# Shaping a nanobody against a phage tail protein

The site considered here, on a phage tail protein, poses a mixed chemical problem. Its strands and loops place aromatic rings and prolines beside charged side chains, so a binder must cover nonpolar surface without burying charges that have no partner. The binder is a 115-residue nanobody, numbered sequentially along its chain. All structures and binding effects described here are computed, and none has been measured.

Target sequence: MSETKINGALVAAYLASSLYPAARTAWEGKAFTPVTGQAWARLTDMPTGREPAAFGGVNPVERTGYLQIDIYHPNNTGAGPILADADKALNFYAPGLGLEYQGQRVHIRKSERSKITPETVWTGLSIHVYYTAWIFPGV

Starting nanobody: QVQLQESGGGLVQAGGSLRLSCAVSGITISLAIMYWYRQAPGKQRELVAIIDPDGFIYYADSAKGRFTISRDNTKNTVYLQMDNLKPEDTAVYYCNAKHGLGSYWGQGTQVTVSS

Here is the predicted structure of the unmutated complex.
Amino acid sequence: MSETKINGALVAAYLASSLYPAARTAWEGKAFTPVTGQAWARLTDMPTGREPAAFGGVNPVERTGYLQIDIYHPNNTGAGPILADADKALNFYAPGLGLEYQGQRVHIRKSERSKITPETVWTGLSIHVYYTAWIFPGV
Amino acid sequence: QVQLQESGGGLVQAGGSLRLSCAVSGITISLAIMYWYRQAPGKQRELVAIIDPDGFIYYADSAKGRFTISRDNTKNTVYLQMDNLKPEDTAVYYCNAKHGLGSYWGQGTQVTVSS
Repeated sequence: MSETKINGALVAAYLASSLYPAARTAWEGKAFTPVTGQAWARLTDMPTGREPAAFGGVNPVERTGYLQIDIYHPNNTGAGPILADADKALNFYAPGLGLEYQGQRVHIRKSERSKITPETVWTGLSIHVYYTAWIFPGV
Repeated sequence: QVQLQESGGGLVQAGGSLRLSCAVSGITISLAIMYWYRQAPGKQRELVAIIDPDGFIYYADSAKGRFTISRDNTKNTVYLQMDNLKPEDTAVYYCNAKHGLGSYWGQGTQVTVSS
């Protein structure tokens, strides 16, 4: 089950980054209530493509996407703390980083951040972690 | 500017060997996923081999046991050692690098295997 394992690799890497603990992370498909005054993140897997390496016969499939990490800080904390957390994420998700989960390999291609966006209660920014996963025949 | 230059092709008798090289400039191959493809006249391009930044290697069924992909990060060069060549291996061989969000191709090198 390649999509399950790709997601597993992304989740395991996020936890290994030590950006925020699982308890301060909004997972896809799970209810989450942030704690007032505490920074938190939302993770979204954004698939972008699924292309065979070549046509004809049995070929591996290149599955591309990005992990979106939406980081939220309490309003009125200035840009410094949220940018420090963005630095931690960008430094961890360096180009060339290899992930593996249950035999599924995922390769980080690039990471970048959005602008800081104020909201009603929270100030946010997004980290986009671009990846490629190969889905090999017969595995 | 990113440039990939394949070399080492030529004419060889069946059962023979060739080593292809892909010299890369403008990017560091240790951070790239490197590929060999081939395309015979009138046929679709097919994957031959992959080497990722961690050193994981995949071979297409047609290449397993006969071809070896490798790299030398100090020379920024990827190789394809081709042994026990068969006439059906006749094709133009291309290297491809995926680095960051870019995908870069060489111009190809001709391999011709005579019976």

Each variant is made from the baseline, the best design up to that point, and compared with it. The starting nanobody has no reliably modelled position on the target.

## 1. F to L at position 56

The binder's F56, in CDR2, has no assignable contacts yet and becomes leucine. The predicted verdict is a loss. This variant also lacks a dependable binding mode, so contacts cannot explain the result, and the baseline stands.

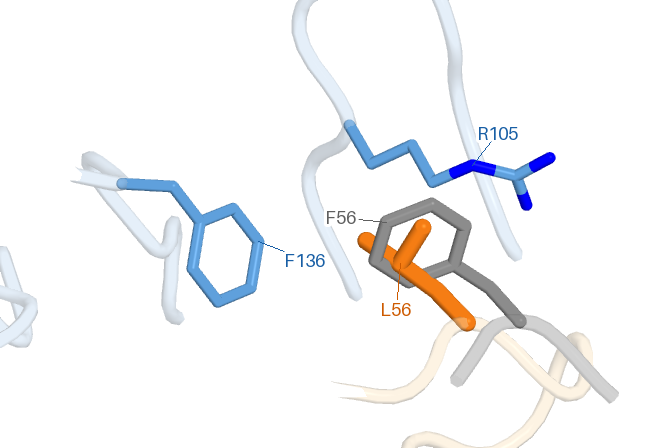
F to L at position 56 near target R105 and F136, with the old side chain gray, the new one orange and target residues blue. These views use one predicted model apiece and draw its polar contacts as dashes; the text counts only contacts that most of the models share.

## 2. G to I at position 102

The binder's G102, in CDR3, likewise has no known partners. With isoleucine there, the binder is predicted to hold the target less firmly. Its placement remains uncertain, leaving the cause open, and glycine stays.

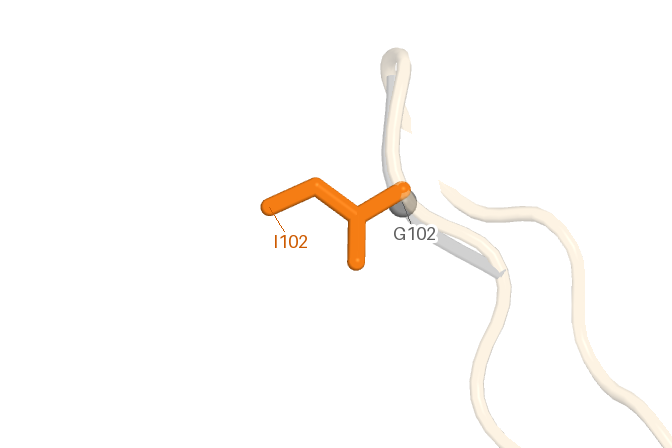
G to I at position 102, with no target residue near enough to draw.

## 3. I to L at position 50

The binder's I50, in CDR2 and also without defined contacts, is exchanged for its isomer. The expected effect on affinity is detrimental. No trustworthy complex emerges to explain why, and the mutation is dropped.

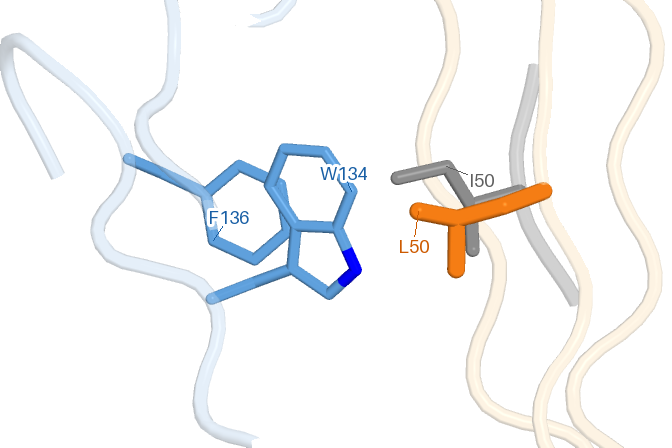
I to L at position 50 beside target W134 and F136.

## 4. L to V at position 31

The binder's L31, in CDR1, has no established contacts and is shortened to valine. Against the target, this makes for a far better predicted binder. A defined complex now appears, with V31 resting on target P95 and G96. Proline and glycine offer a shallow surface, which a compact nonpolar side chain plausibly fits more closely. This variant becomes the baseline.

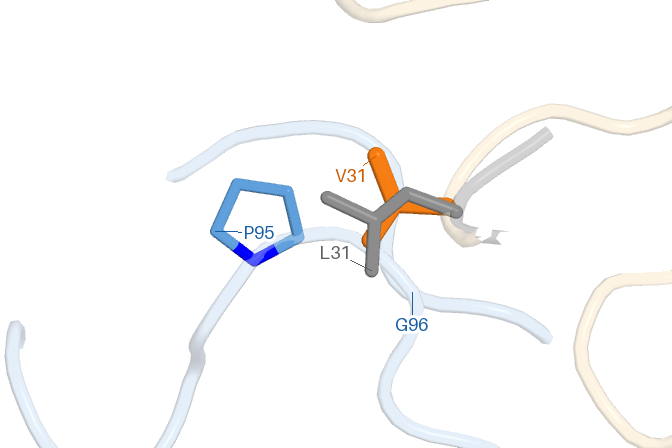
L to V at position 31 beside target P95 and G96.

## 5. S to N at position 103

The binder is changed at S103, a CDR3 residue with no persistent target contact. What follows for predicted binding is essentially no net effect. Asparagine finds no lasting partner either, which probably explains the tolerance, although binder Y58 gains contact with target P137. The baseline keeps serine.

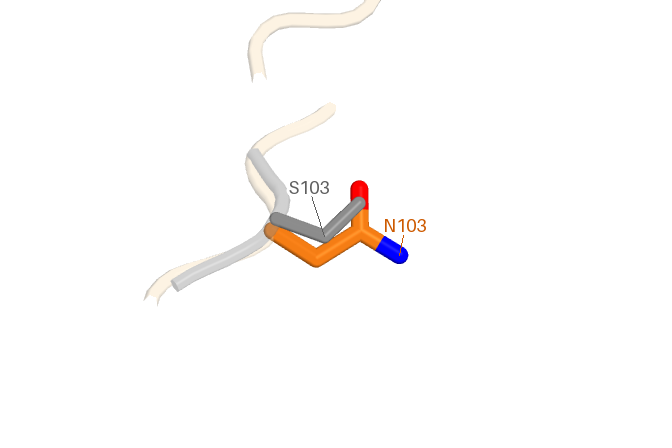
S to N at position 103, with no target residue close enough to show.

## 6. Y to L at position 35 and G to E at position 100

The binder's Y35, in CDR1, grazes target E62 and W134, while G100, in CDR3, forms a backbone hydrogen bond to target R109. Relative to the baseline, the double variant is probably the weaker binder.

L35 lies against target W134, as does binder K98, and E100 meets target P95 instead of bonding to R109. Binder G102 also loses its backbone bond to R109, and L101 leaves target K110 and Y130. CDR3 seems to have been displaced, but neither mutation can be blamed alone, and neither is kept.

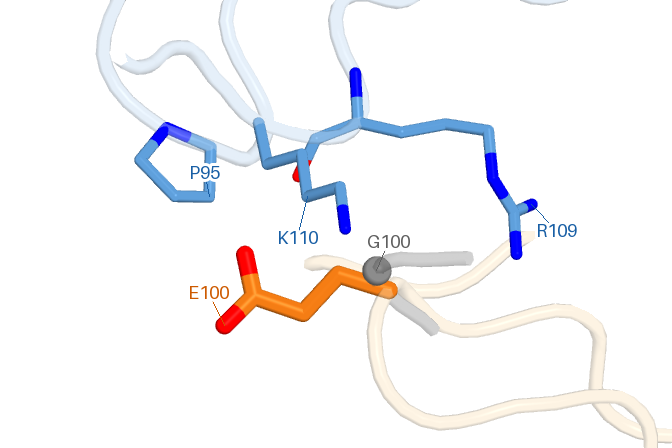
G to E at position 100 with target P95, R109 and K110.

## 7. H to D at position 99

The binder's H99, in CDR3, only brushes target R109. For aspartate, the computed verdict is a loss. D99 makes a backbone hydrogen bond to R109, but binder G100 and K98 lose their contacts with that arginine, and framework Q44 leaves target F55. The new bond apparently fails to repay the disruption, so histidine stays.

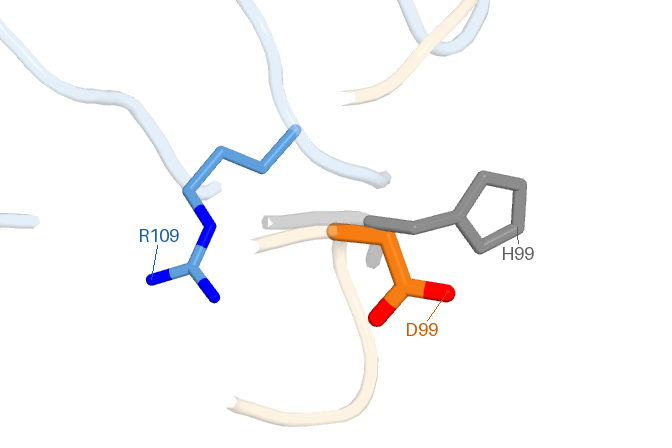
H to D at position 99 beside target R109.

## 8. Y to R at position 35

The binder's Y35, lightly touching target E62 and W134, is now mutated alone. With arginine, the binder is expected to hold the target far less firmly. No reliable complex remains. Although arginine could in principle pair with E62, this position may need a rigid, neutral ring, which the earlier leucine also lacks. Tyrosine is retained.

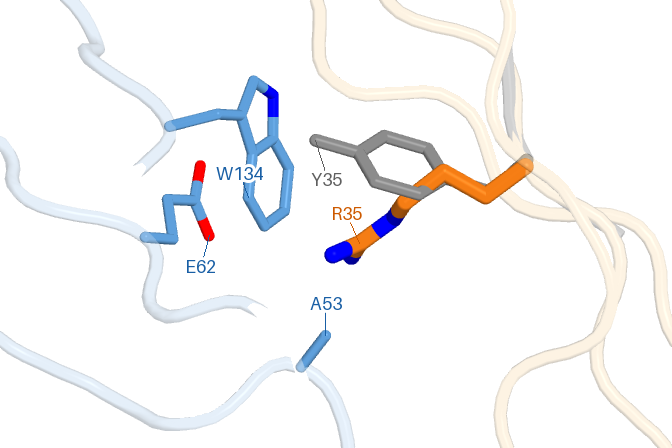
Y to R at position 35 with target A53, E62 and W134.

## 9. F to M at position 56 and L to V at position 101

In the baseline, binder F56 lies against target R105 and F136, and L101, in CDR3, against target K110 and Y130. The predicted effect of the pair on affinity is strongly detrimental, and the binding mode becomes uncertain. Methionine gives up a flat ring and valine shortens the side chain's reach, so either could weaken packing. Both are discarded.

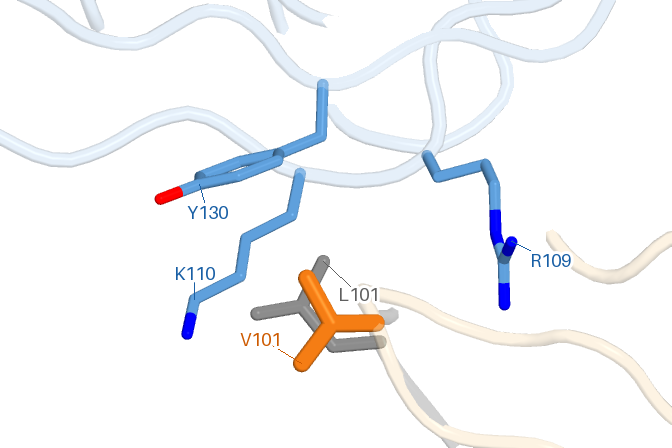
L to V at position 101 with target R109, K110 and Y130.

## 10. F to Q at position 56 and L to D at position 101

The same binder residues, F56 on target R105 and F136 and L101 on target K110 and Y130, receive polar replacements. These make for a far worse predicted binder, with no settled position on the target. Any attraction between aspartate and K110 seems insufficient to rescue a variant that loses two hydrophobic side chains. The baseline is unchanged.

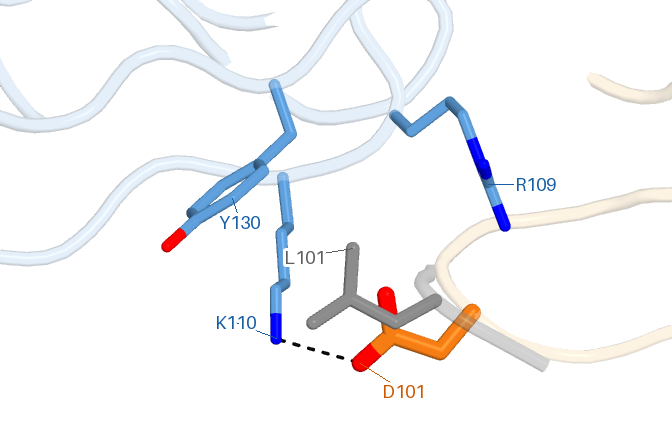
L to D at position 101 with target R109, K110 and Y130.

## 11. L to F at position 101

The binder is changed only at L101, the partner of target K110 and Y130. What follows for predicted binding is severe impairment, and the complex again becomes undefined. Since phenylalanine is also nonpolar, the position probably selects for leucine's size and shape, consistent with the valine and aspartate variants. Leucine stays.

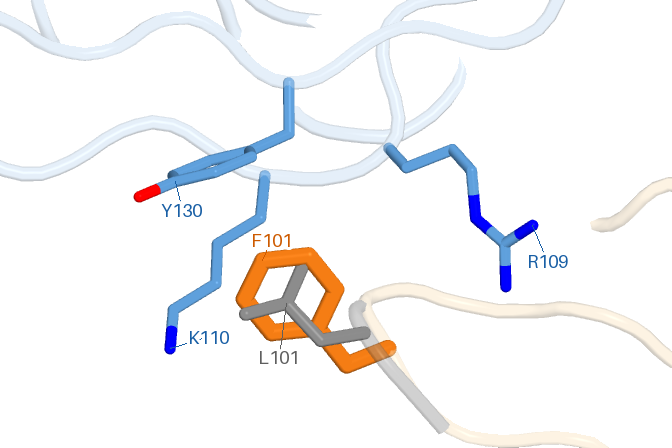
L to F at position 101 with target R109, K110 and Y130.

## 12. D to A at position 52 and I to T at position 57

In the binder's CDR2, D52 forms a salt bridge with target R105, while I57 has no stable target contact. Compared with the baseline, this variant is predicted to be much the stronger binder.

A52 nestles against target H107 and W134, and T57 still makes no consistent contact. Binder F56 gains packing with W134 and Y35 with target E62, while binder L47 loses its packing with target A53, and K98 with E62. A methyl group may suit these rings better than a carboxylate, particularly as binder D54 pairs with R105 in this variant. The mutations are not tested separately, so the credit is shared, and both enter the baseline.

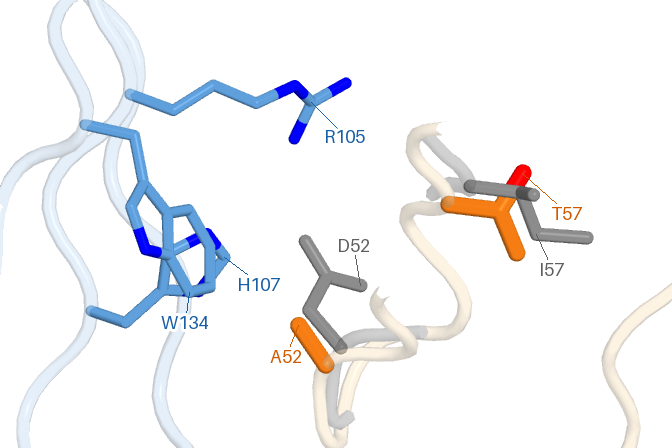
D to A at position 52 and I to T at position 57, with target R105, H107 and W134.

## 13. D to Y at position 54 and F to Y at position 56

The binder's D54, in CDR2, forms a salt bridge with target R105, and F56 contacts target R105, W134 and F136. The predicted verdict on the two tyrosines is a large loss.

Y54 lies along target G96, L97 and G98, while Y56 keeps phenylalanine's partners. Losing the remaining CDR2 salt bridge to R105 is a plausible cause, though the added hydroxyl at position 56 may also carry a cost. Neither mutation is adopted.

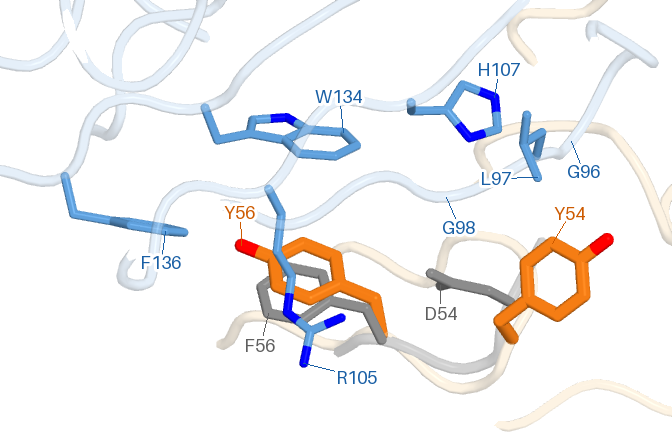
D to Y at position 54 and F to Y at position 56, with target G96, L97, G98, R105, H107, W134 and F136.

## 14. I to F at position 33 and F to M at position 56

The binder's I33, in CDR1, shares target W134 with F56, which also touches target R105 and F136. With both mutations, the binder is modelled as holding the target far less firmly.

F33 spreads across target H107, T132 and W134, but M56 retains only R105. Binder Y35 shifts its packing from target E62 to W134, A52 loses W134, and D54 gains packing and a hydrogen bond with H107. Crowding by the new ring, loss of the old one, or both may be responsible. The baseline stands.

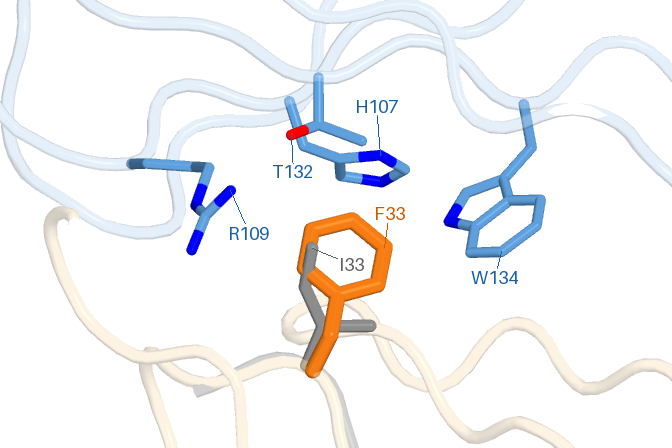
I to F at position 33 with target H107, R109, T132 and W134.

## 15. V to L at position 31

The binder's V31, resting on target P95, reverts to leucine. The expected effect on affinity is detrimental. L31 only skims P95, and although binder K98 regains packing with target E62, Y35 loses it. Binder A52 leaves target W134, and framework Y37 loses its hydrogen bond to the backbone of target A53. The longer side chain probably disturbs how the whole binder sits, so valine remains.

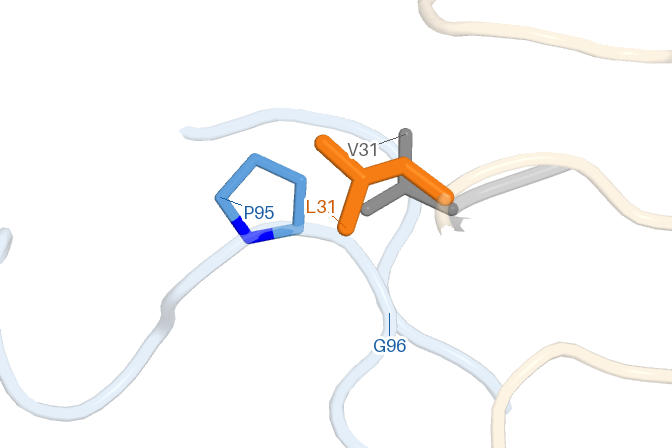
V to L at position 31 beside target P95 and G96.

## 16. F to K at position 56 and G to R at position 100

The binder's F56 covers target R105, W134 and F136, and the backbone of G100 bonds to target R109. Two basic replacements make for a far worse predicted binder, with no credible binding mode. Each brings positive charge near a target arginine, so repulsion may compound the loss of the ring and of glycine's flexibility. Neither is carried forward.

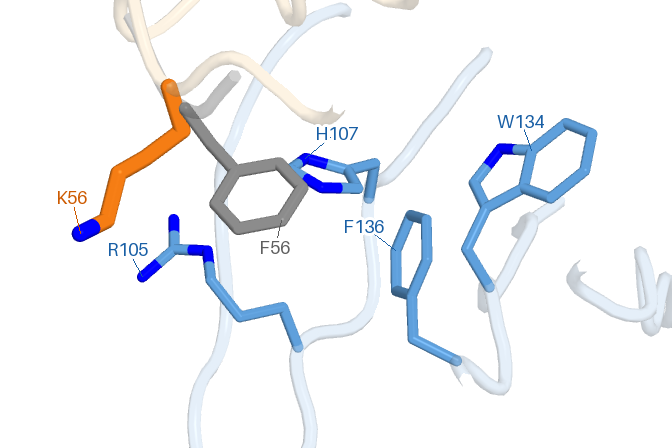
F to K at position 56 with target R105, H107, W134 and F136.

## The final design and what the target favors

The best design is variant 12, which carries L to V at position 31, D to A at position 52 and I to T at position 57. Its interface is confidently modelled, and it is predicted to bind far better than the starting nanobody.

Final nanobody: QVQLQESGGGLVQAGGSLRLSCAVSGITISVAIMYWYRQAPGKQRELVAIIAPDGFTYYADSAKGRFTISRDNTKNTVYLQMDNLKPEDTAVYYCNAKHGLGSYWGQGTQVTVSS

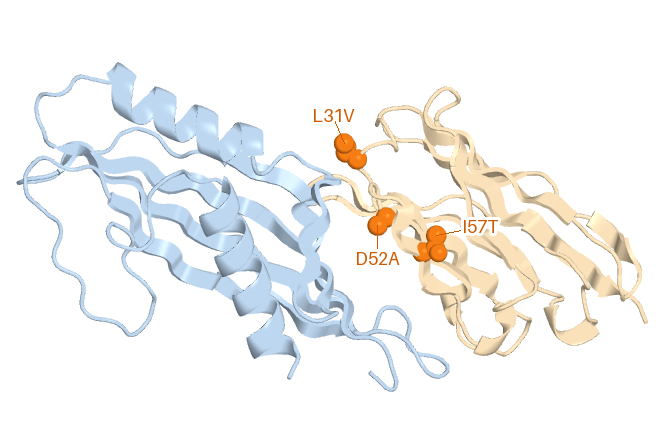
The final complex, with the target pale blue, the binder pale orange and the side chains that differ from the start as orange spheres.

The predictions favor nonpolar packing around target W134, supplied by binder I33, I50, A52 and F56, with F56 and Y58 also covering target F136. Compact side chains suit the neighboring surface, where binder V31 meets target P95 and P53 meets target G96. At the binder's position 101, leucine is the preferred partner for target K110 and Y130.

Polar contacts surround this packing. Binder D54 pairs with target R105, K98 and Y35 engage target E62, and the backbones of G100 and G102 bond to target R109. The framework extends the interface, with Y37 on target A53 and A54, Q44 on F55, and L47 on P60.

The predictions discourage leucine at binder positions 31 and 50, arginine at 35, aspartate at 99 and phenylalanine at 101. Every variant replacing F56 or either of these CDR3 glycines also fares worse, though mostly alongside a second mutation. Overall, they favor close fit over added bulk or charges introduced merely because an opposite charge lies nearby.